# A minibinder against 6,7-dimethyl-8-ribityllumazine synthase

Target, from candidate-phyla bacteria: MQIDKSKLSARGGSVFGGETFVALDYKVGLVASYFNEEITSALINSAKDALEKYQVAEKNIKLVKVAGCVEIPLMLQHLAKSKEYDCLVALGAVVRGETSHFDYVAKIVTEGILKVMLEHHLPIGFGVLTTDNLEQAKERVNTGSVATSAALHSAHLIKQN

Starting binder: QDLADASNLTDEEWLLKDIASFEATYDELLEELEEAGEDTSEFEKFFEEILDLMYEIYDEYFN

This is the structural model for those sequences.
């Protein structure tokens, strides 16, 4: 596939030229952390905006909340094993500067998500924020929509190839 | 409130709490798979790989 970078100037959105493919029958799983609930709730709402834009049927959306970001890969693996989903989306926030907790949580989450995606050949939208502070996280909650759109797009490409 | 709770734990205590929470979540999901009659071997291997990573981090940061 030959892609002109000028045609990708507005990642995802402009590639479709104002046309969003219909994902009515797509089954999507969202795994979100309880930790940093204000931010995570905003990430979920942002993800749902993308699901609505692509017309994913409500009955085909599964939302599971887990205690913290370290549990996200485990729940993703559980959902992926079921073979019921066309894509998954991870939603959470890891904020640097509160503790050194940031470093190991970010590593565990990132490596764990990659393992699931590669093992199951299943698109997983990466909507886990890794930021220097809470204000940056609040400013970037639209990542939920971006991650969800990317996951849907990847699932779409897989179905067409 | 969440910040106040976080300020009372050391990084080592946080990692141990994360490991315990991770194990508890694993136990619940494993039980679901067993009750459904599913093969659990891949899930067990995945859990062990992540748990090994968590203990590697523990040794690296706190030993």
């Amino acid at each position: 596939m030959q892609i002109d970078k000028s045609k990708l100037s507005a990642r995802g959105g402009s590639v479709f030229g104002g046309e969003t493919f219909v994902a009515l029958d797509y089954k999507v799983g969202l795994v979100a952390s309880y930790f940093n609930e204000e931010i995570t709730s905003a990430l979920i709402n942002s993800a749902k905006d993308a699901l609505e834009k692509y017309q994913v049927a409500e009955k085909n959306i599964k939302l599971v909340k887990v205690a913290g970001c370290v549990e996200i890969p485990l729940m993703l693996q559980h959902l992926a094993k079921s073979k019921e989903y066309d894509c998954l989306v991870a939603l959470g926030a890891v904020v640097r500067g509160e503790t050194s907790h940031f470093d190991y949580v970010a590593k565990i989450v990132t490596e764990g998500i990659l393992k699931v995606m590669l093992e199951h050949h299943l698109p997983i939208g990466f909507g886990v924020l890794t930021t220097d502070n809470l204000e940056q996280a609040k400013e970037r909650v639209n990542t939920g929509s971006v991650a969800t759109s990317a996951a849907l797009h990847s699932a779409h490409l897989i179905k067409q190839n | 409130q969440d910040l106040a709770d976080a300020s009372n734990l050391t990084d080592e205590e946080w990692l141990l709490k994360d490991i315990a929470s991770f194990e508890a979540t694993y136990d619940e999901l494993l039980e679901e798979l067993e009750e459904a009659g599913e093969d659990t071997s891949e899930f067990e291997k995945f859990f062990e790989e992540i748990l090994d990573l968590m203990y590697e981090i523990y040794d690296e940061y706190f030993n």

The target site was mostly helical, with V70 to K81 on one side, S100 to H120 on the other, and loops at its edge. The 63-residue binder laid two helices across it. All structures and effects described here are model predictions, untested by experiment.

Every swap is in the binder, and each mutant was made from and compared with the parent, the best design up to that point.

## The core around target L74

F22S/E42H/F46L/L53E made the modelled interaction much weaker, and no reliable pose emerged. In the parent, F22 lay on target L74, F46 on P73, L74, Q77, K115 and V116, and L53 on I108 and E111. Shrinking both rings and putting a charge at 53 probably outweighed any relief from moving E42's negative charge away from target E119.

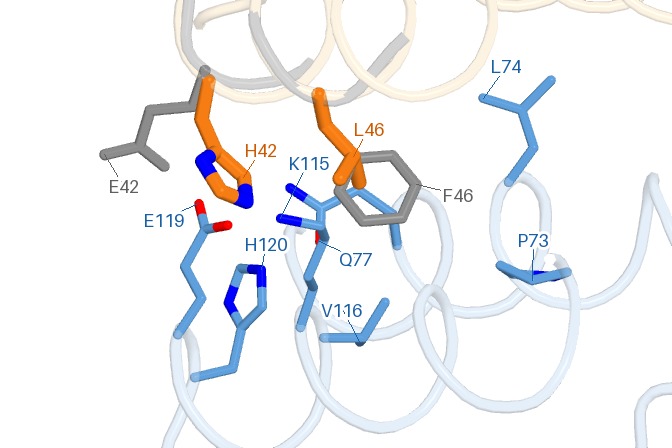
F46L and E42H laid onto the parent's pose near target L74, K115, V116 and E119, with old side chains gray, new ones orange and target residues blue. Here and below, any dashes link polar atoms that lie close in one sampled model; the discussion ignores those that don't recur across predictions.

With D11I/F22I/L29H/F43L, the predicted interaction was also far weaker and the pose uncertain. Isoleucine could not replace D11's hydrogen bonds to target S100, while binder positions 22, 29 and 43, which surrounded target L74, all became smaller or more polar.

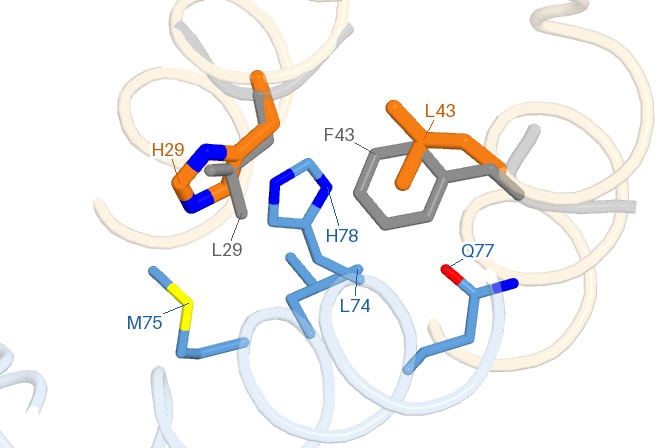
L29H and F43L beside target L74, M75, Q77 and H78.

D18R/F22L/E49A/L53I weakened the modelled interaction sharply. D18 had hydrogen-bonded to target H101 and Y104, and E49 had formed a salt bridge with target K115. Removing both acids was a plausible cause, but without a dependable pose the reshaped side chains at 22 and 53 could not be ruled out.

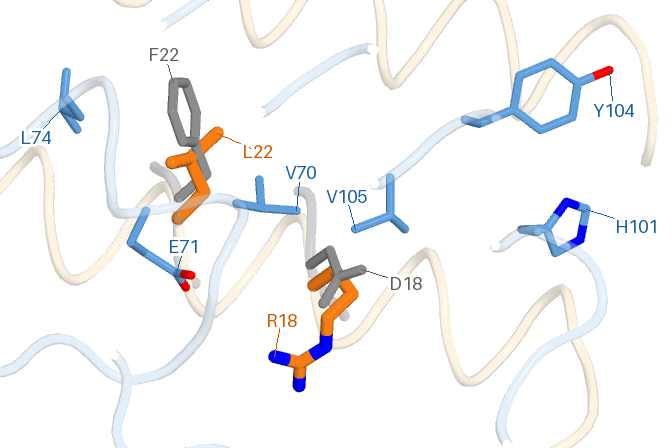
D18R and F22L near target V70, E71, L74, H101 and Y104.

## The flanks at target S100 and H78

D11N/L29F/F43Y/Y61E gave a much weaker modelled interaction and no settled pose. Asparagine removed the charge from D11, which bonded to target S100, and the larger residues at 29 and 43 may have crowded target L74 and H78. Y61 had only grazed target D103, an acid that glutamate could repel.

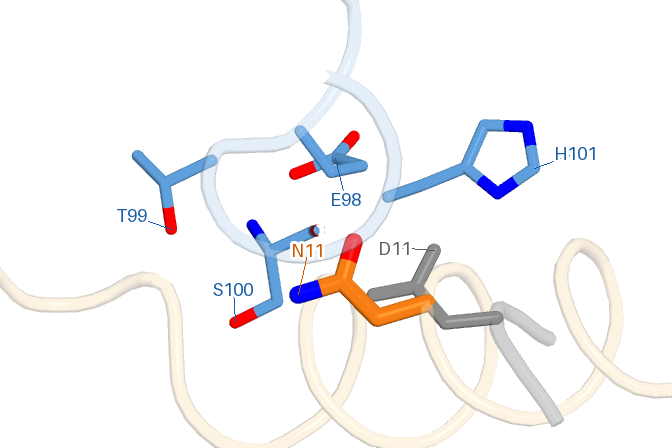
D11N beside target T99, S100 and H101.

L33M/F47Y left the modelled interaction essentially unchanged. Methionine rested against target H78 and K81 as leucine had, and tyrosine at 47 only brushed target L74, like phenylalanine before it. These conservative swaps were not carried forward.

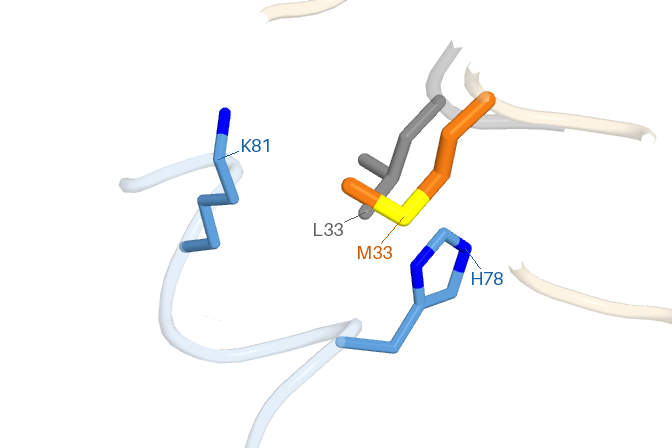
L33M against target H78 and K81.

For L15F/F43Y, the predicted interaction was far weaker, with no trustworthy pose. L15 had lain against target Y104, and F43 against L74, Q77 and H78. Both swaps added bulk where the surfaces already met, and tyrosine's hydroxyl would have needed a polar partner or access to water.

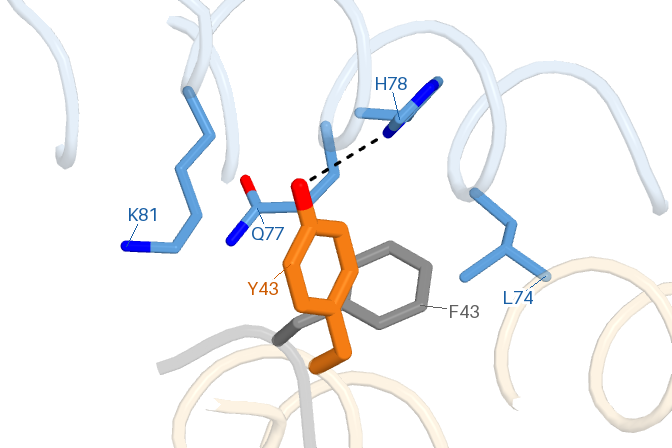
F43Y near target L74, Q77, H78 and K81.

L3I/L29S/E32Q/F43W also weakened the modelled interaction greatly and left the pose unresolved. L3 had no lasting target contact and E32 hardly reached target H78, so the other swaps were likelier causes. Serine was too short to cover target L74 and M75 as L29 had, and tryptophan may have overfilled position 43.

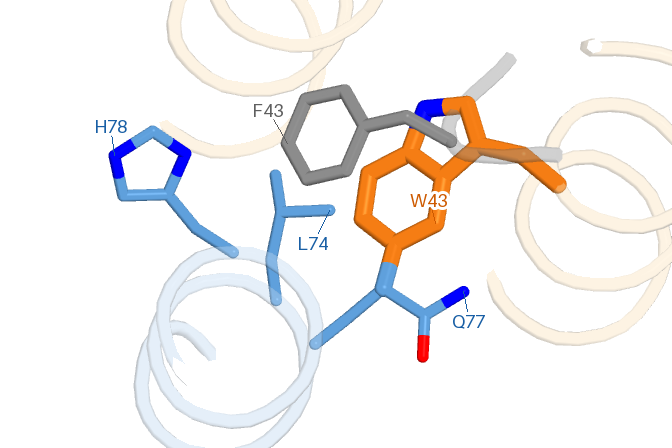
F43W near target L74, Q77 and H78.

## The center, from target E71 to K115

The modelled interaction became much weaker with L3M/F22N, which could not be placed reliably. Since L3 had no stable contact, suspicion fell on position 22. Asparagine could in principle keep the backbone hydrogen bond to target E71, but it was a small, polar replacement for a ring lying on L74.

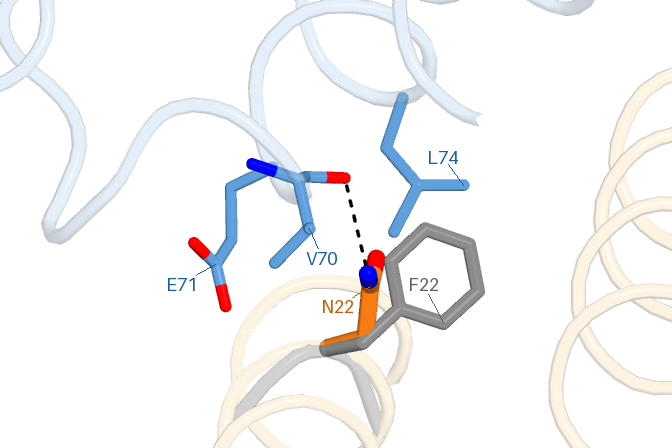
F22N beside target V70, E71 and L74.

E42D/F46Y produced a far weaker predicted interaction and no convincing pose. Aspartate retained the negative charge near target E119. F46 had sat between the two sides of the site, against target P73, L74 and V116, where an added hydroxyl may have been costly to bury.

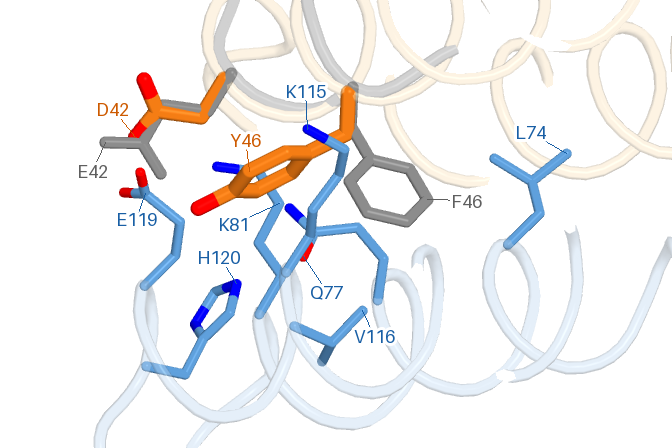
F46Y and E42D near target L74, Q77, K115, V116 and E119.

F22Y/D39A/F47G/E49G made the modelled interaction weaker. Y22 kept the contacts with target E71 and L74 and added V70, A39 kept the backbone bond to K81, and binder L3 and W14 reached target F35. However, G49 lost the salt bridge to target K115, F43 left target Q77 and H78, and L53 left E111. Glycine favors flexibility, so the swaps at 47 and 49 may have loosened the second helix.

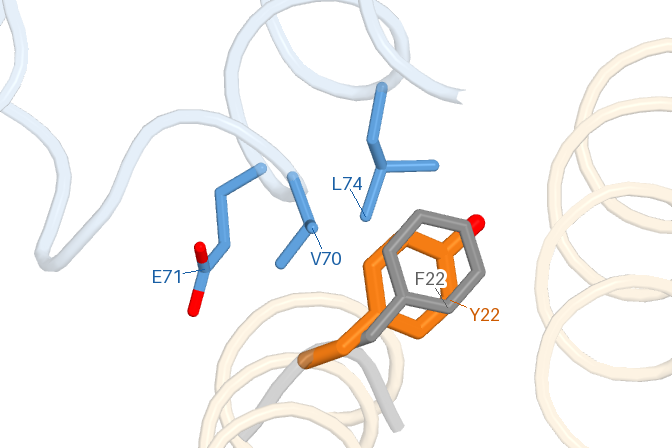
F22Y against target V70, E71 and L74.

F22Y/Y61R made the modelled interaction stronger, and this mutant became the parent. Y22 preserved the packing on target L74 and the backbone bond to E71. Where Y61 had only grazed target D103, the long, flexible arginine hydrogen-bonded to S100. That new bond offered an explanation, though neither swap was tested alone.

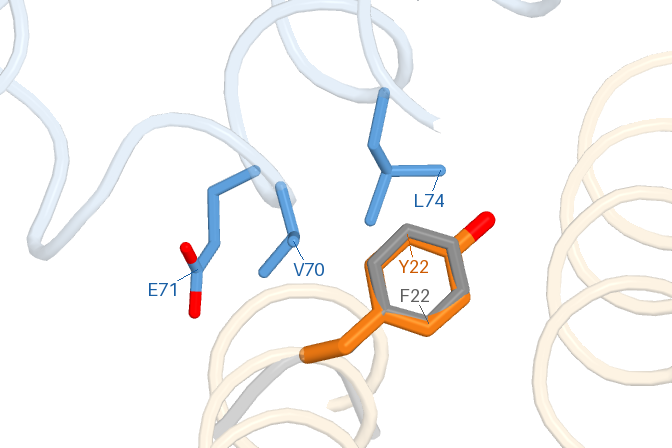
F22Y beside target V70, E71 and L74.

With Y22F/F43Y, the predicted interaction weakened drastically and the pose became uncertain. Phenylalanine at 22 had bound in the starting model, which pointed toward the new hydroxyl at 43, next to target L74, Q77 and H78. Earlier mutants containing F43Y had fared similarly.

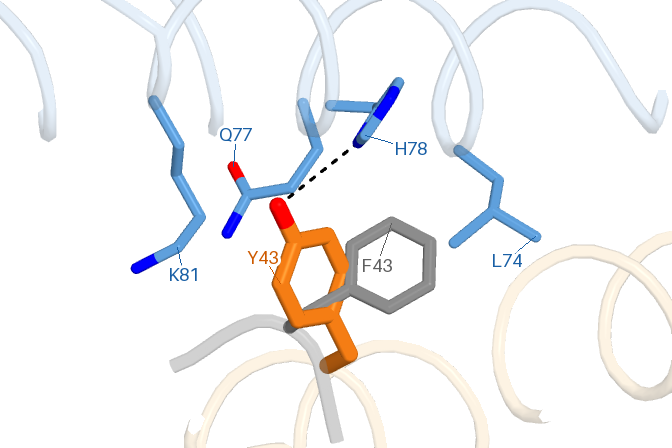
F43Y beside target L74, Q77, H78 and K81.

A6M/Y22R/F47R/E49D led to a much weaker modelled interaction, again without a reliable pose. A6 had no regular target contact, and F47 very little. Arginine at 22 replaced a ring on target L74 with a charge, while the shorter aspartate at 49 may have fallen short of target K115.

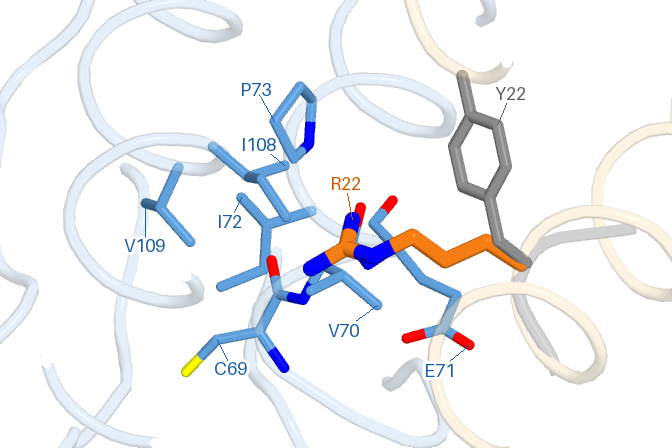
Y22R laid onto the parent's pose near target V70, E71, P73 and I108.

## Along the first helix

L9M/L15K/L29Y/L33K weakened the modelled interaction. K15 lost leucine's packing and backbone bond with target Y104. Y29 still met target M75 and H78 but no longer L74, which binder T25 also left, and F43 lost target Q77. A hydrogen bond from K33 to target H78 and a glancing contact from M9 to T99 apparently did not make up for the lost packing.

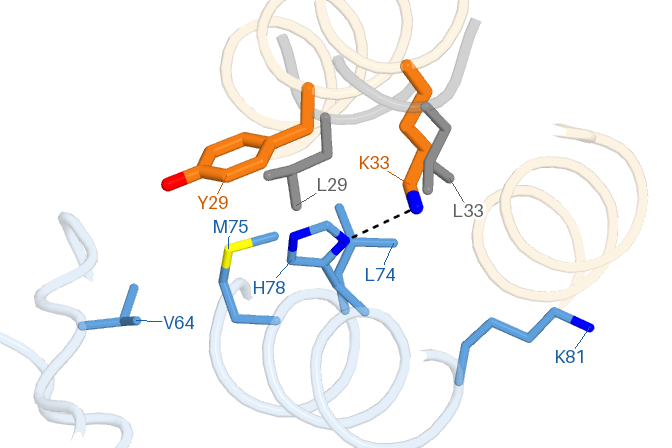
L29Y and L33K near target L74, M75, H78 and K81.

T25H/R61Y left the predicted interaction far weaker and the pose in doubt. Reverting position 61 removed arginine's bond to target S100, but the starting design had held a pose with tyrosine there. This suggested that histidine was too bulky for the spot where T25 met target E71 and L74.

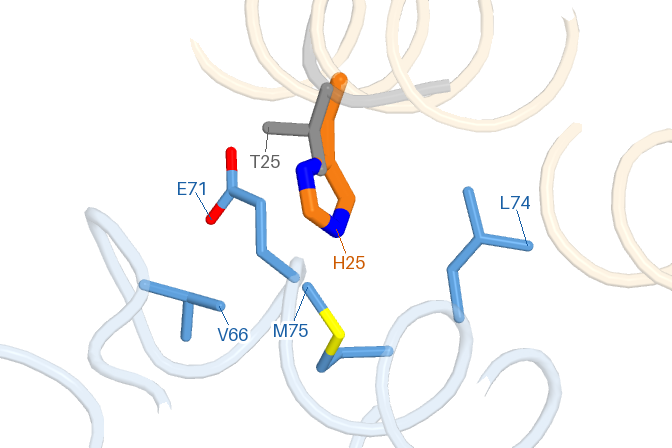
T25H near target V66, E71, L74 and M75.

A much weaker modelled interaction followed D18L/F43L, with no dependable pose. In this parent, D18 touched target V70 and hydrogen-bonded to H101, a bond that a leucine side chain cannot make. Position 43 became smaller but stayed nonpolar beside target L74. The two effects could not be separated here.

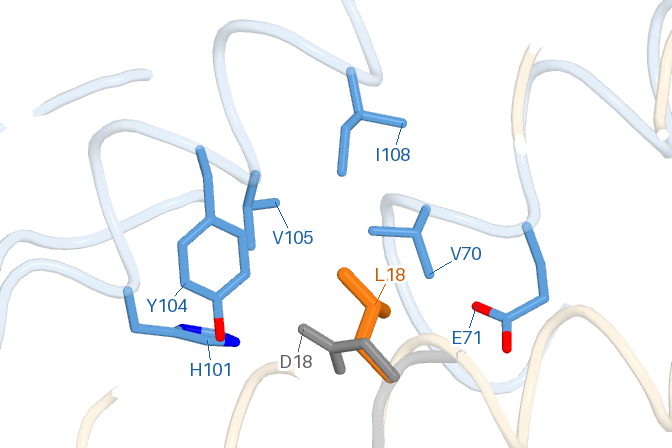
D18L laid onto the parent's pose near target V70, H101 and Y104.

S21I/Y22F/E32I/F43Y likewise made the modelled interaction far weaker and gave no clear pose. The isoleucines removed the groups through which S21 bonded to target E71 and E32 to H78. Because Y22F/F43Y had already done as poorly without them, their own cost remained unknown.

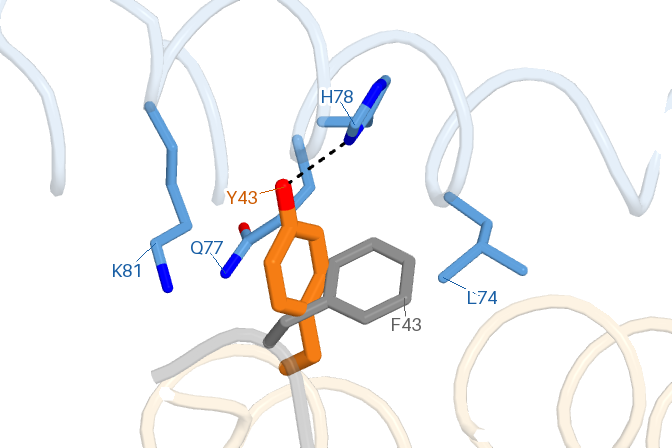
F43Y next to target L74, Q77, H78 and K81.

## The rim and neighboring loops

D2A/L33Y/E42N/I50V made no appreciable difference to the modelled interaction, and the parent was kept. N42 replaced the like-charge approach to target E119 with hydrogen bonds to Q77 and E119, and Y33 bonded to target H78 and reached K81. A2 stayed clear of the target, while V50 only skimmed I108 and lost isoleucine's light contacts with G112 and K115. The contacts did not explain why the added bonds brought no gain.

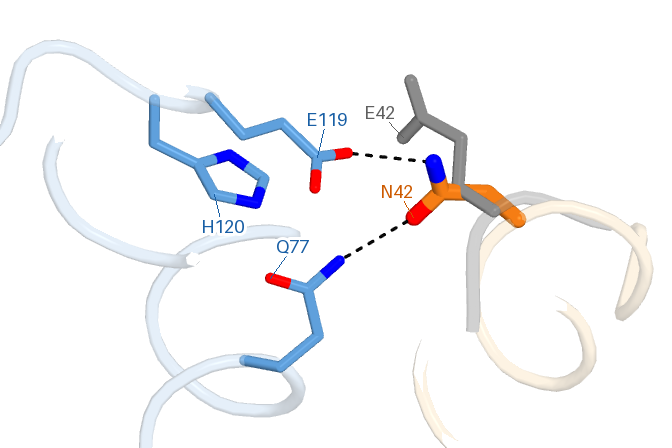
E42N near target Q77, E119 and H120.

A4I/A6Y/W14M/F43L strengthened the modelled interaction, and all four swaps were kept. The alanines in the binder's N-terminal loop had made no lasting contact, whereas I4 lay on target A67 and Y6 on F35 and H101. M14 retained target H101 but gave up tryptophan's contact with F35. L43 kept target L74 and lost Q77 and H78, and binder T25 and Y26 left L74.

The new nonpolar contacts from the loop plausibly outweighed these losses, although no swap was isolated. Leucine was evidently acceptable at 43 in this setting, so the earlier mutants carrying it may have suffered from their other swaps.

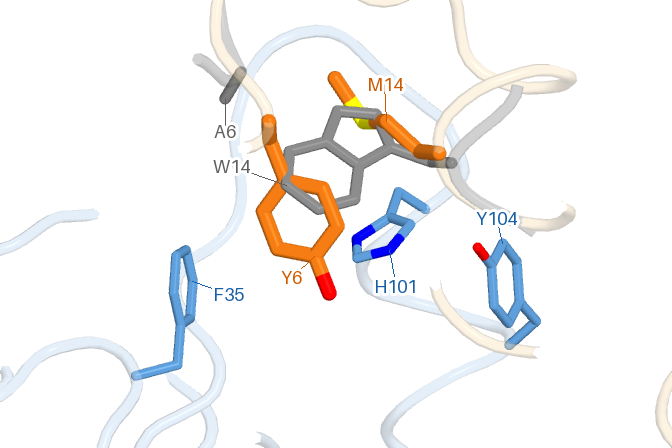
W14M and A6Y near target F35, H101 and Y104.

## What the target wants

The best design overall was A4I/A6Y/W14M/F22Y/F43L/Y61R, with a confidently predicted interface and a much stronger modelled interaction than the starting binder.

Its sequence: QDLIDYSNLTDEEMLLKDIASYEATYDELLEELEEAGEDTSELEKFFEEILDLMYEIYDERFN

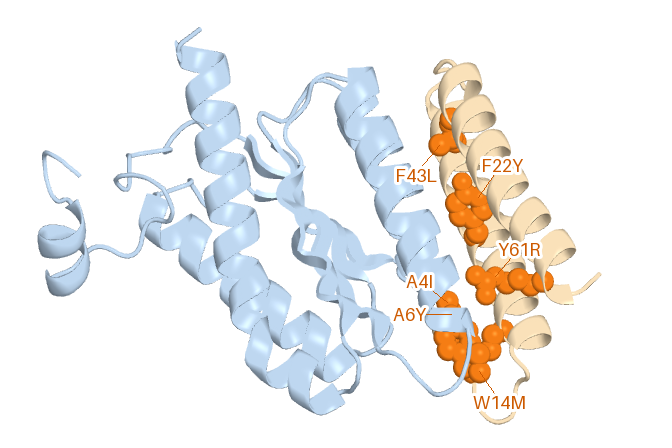
The whole final complex, with the target pale blue, the binder pale orange and side chains that differ from the start as orange spheres.

The predictions favored a nonpolar core around target L74: phenylalanine or tyrosine at binder position 22, leucine at 29, phenylalanine or leucine at 43, and phenylalanine at 46. Binder L15, L53, M54 and I57 extended this surface over target Y104 and I108.

Around the core, the favored designs kept polar partners: binder D11 for target T99 and S100, D18 for H101 and Y104, S21 for E71, and E49 for K115. The gains came with arginine at 61, reaching target S100, and with larger side chains at 4 and 6, covering target A67, F35 and H101. Positions 33, 42 and 47 accepted some changes without predicted benefit.

Since swaps always came in groups, the cautions are inferences. The predictions argued against nonaromatic residues at 22, tyrosine or tryptophan at 43, replacing F46, a bulky residue at 25, glycines in the second helix, and giving up the acids at 11, 18 and 49.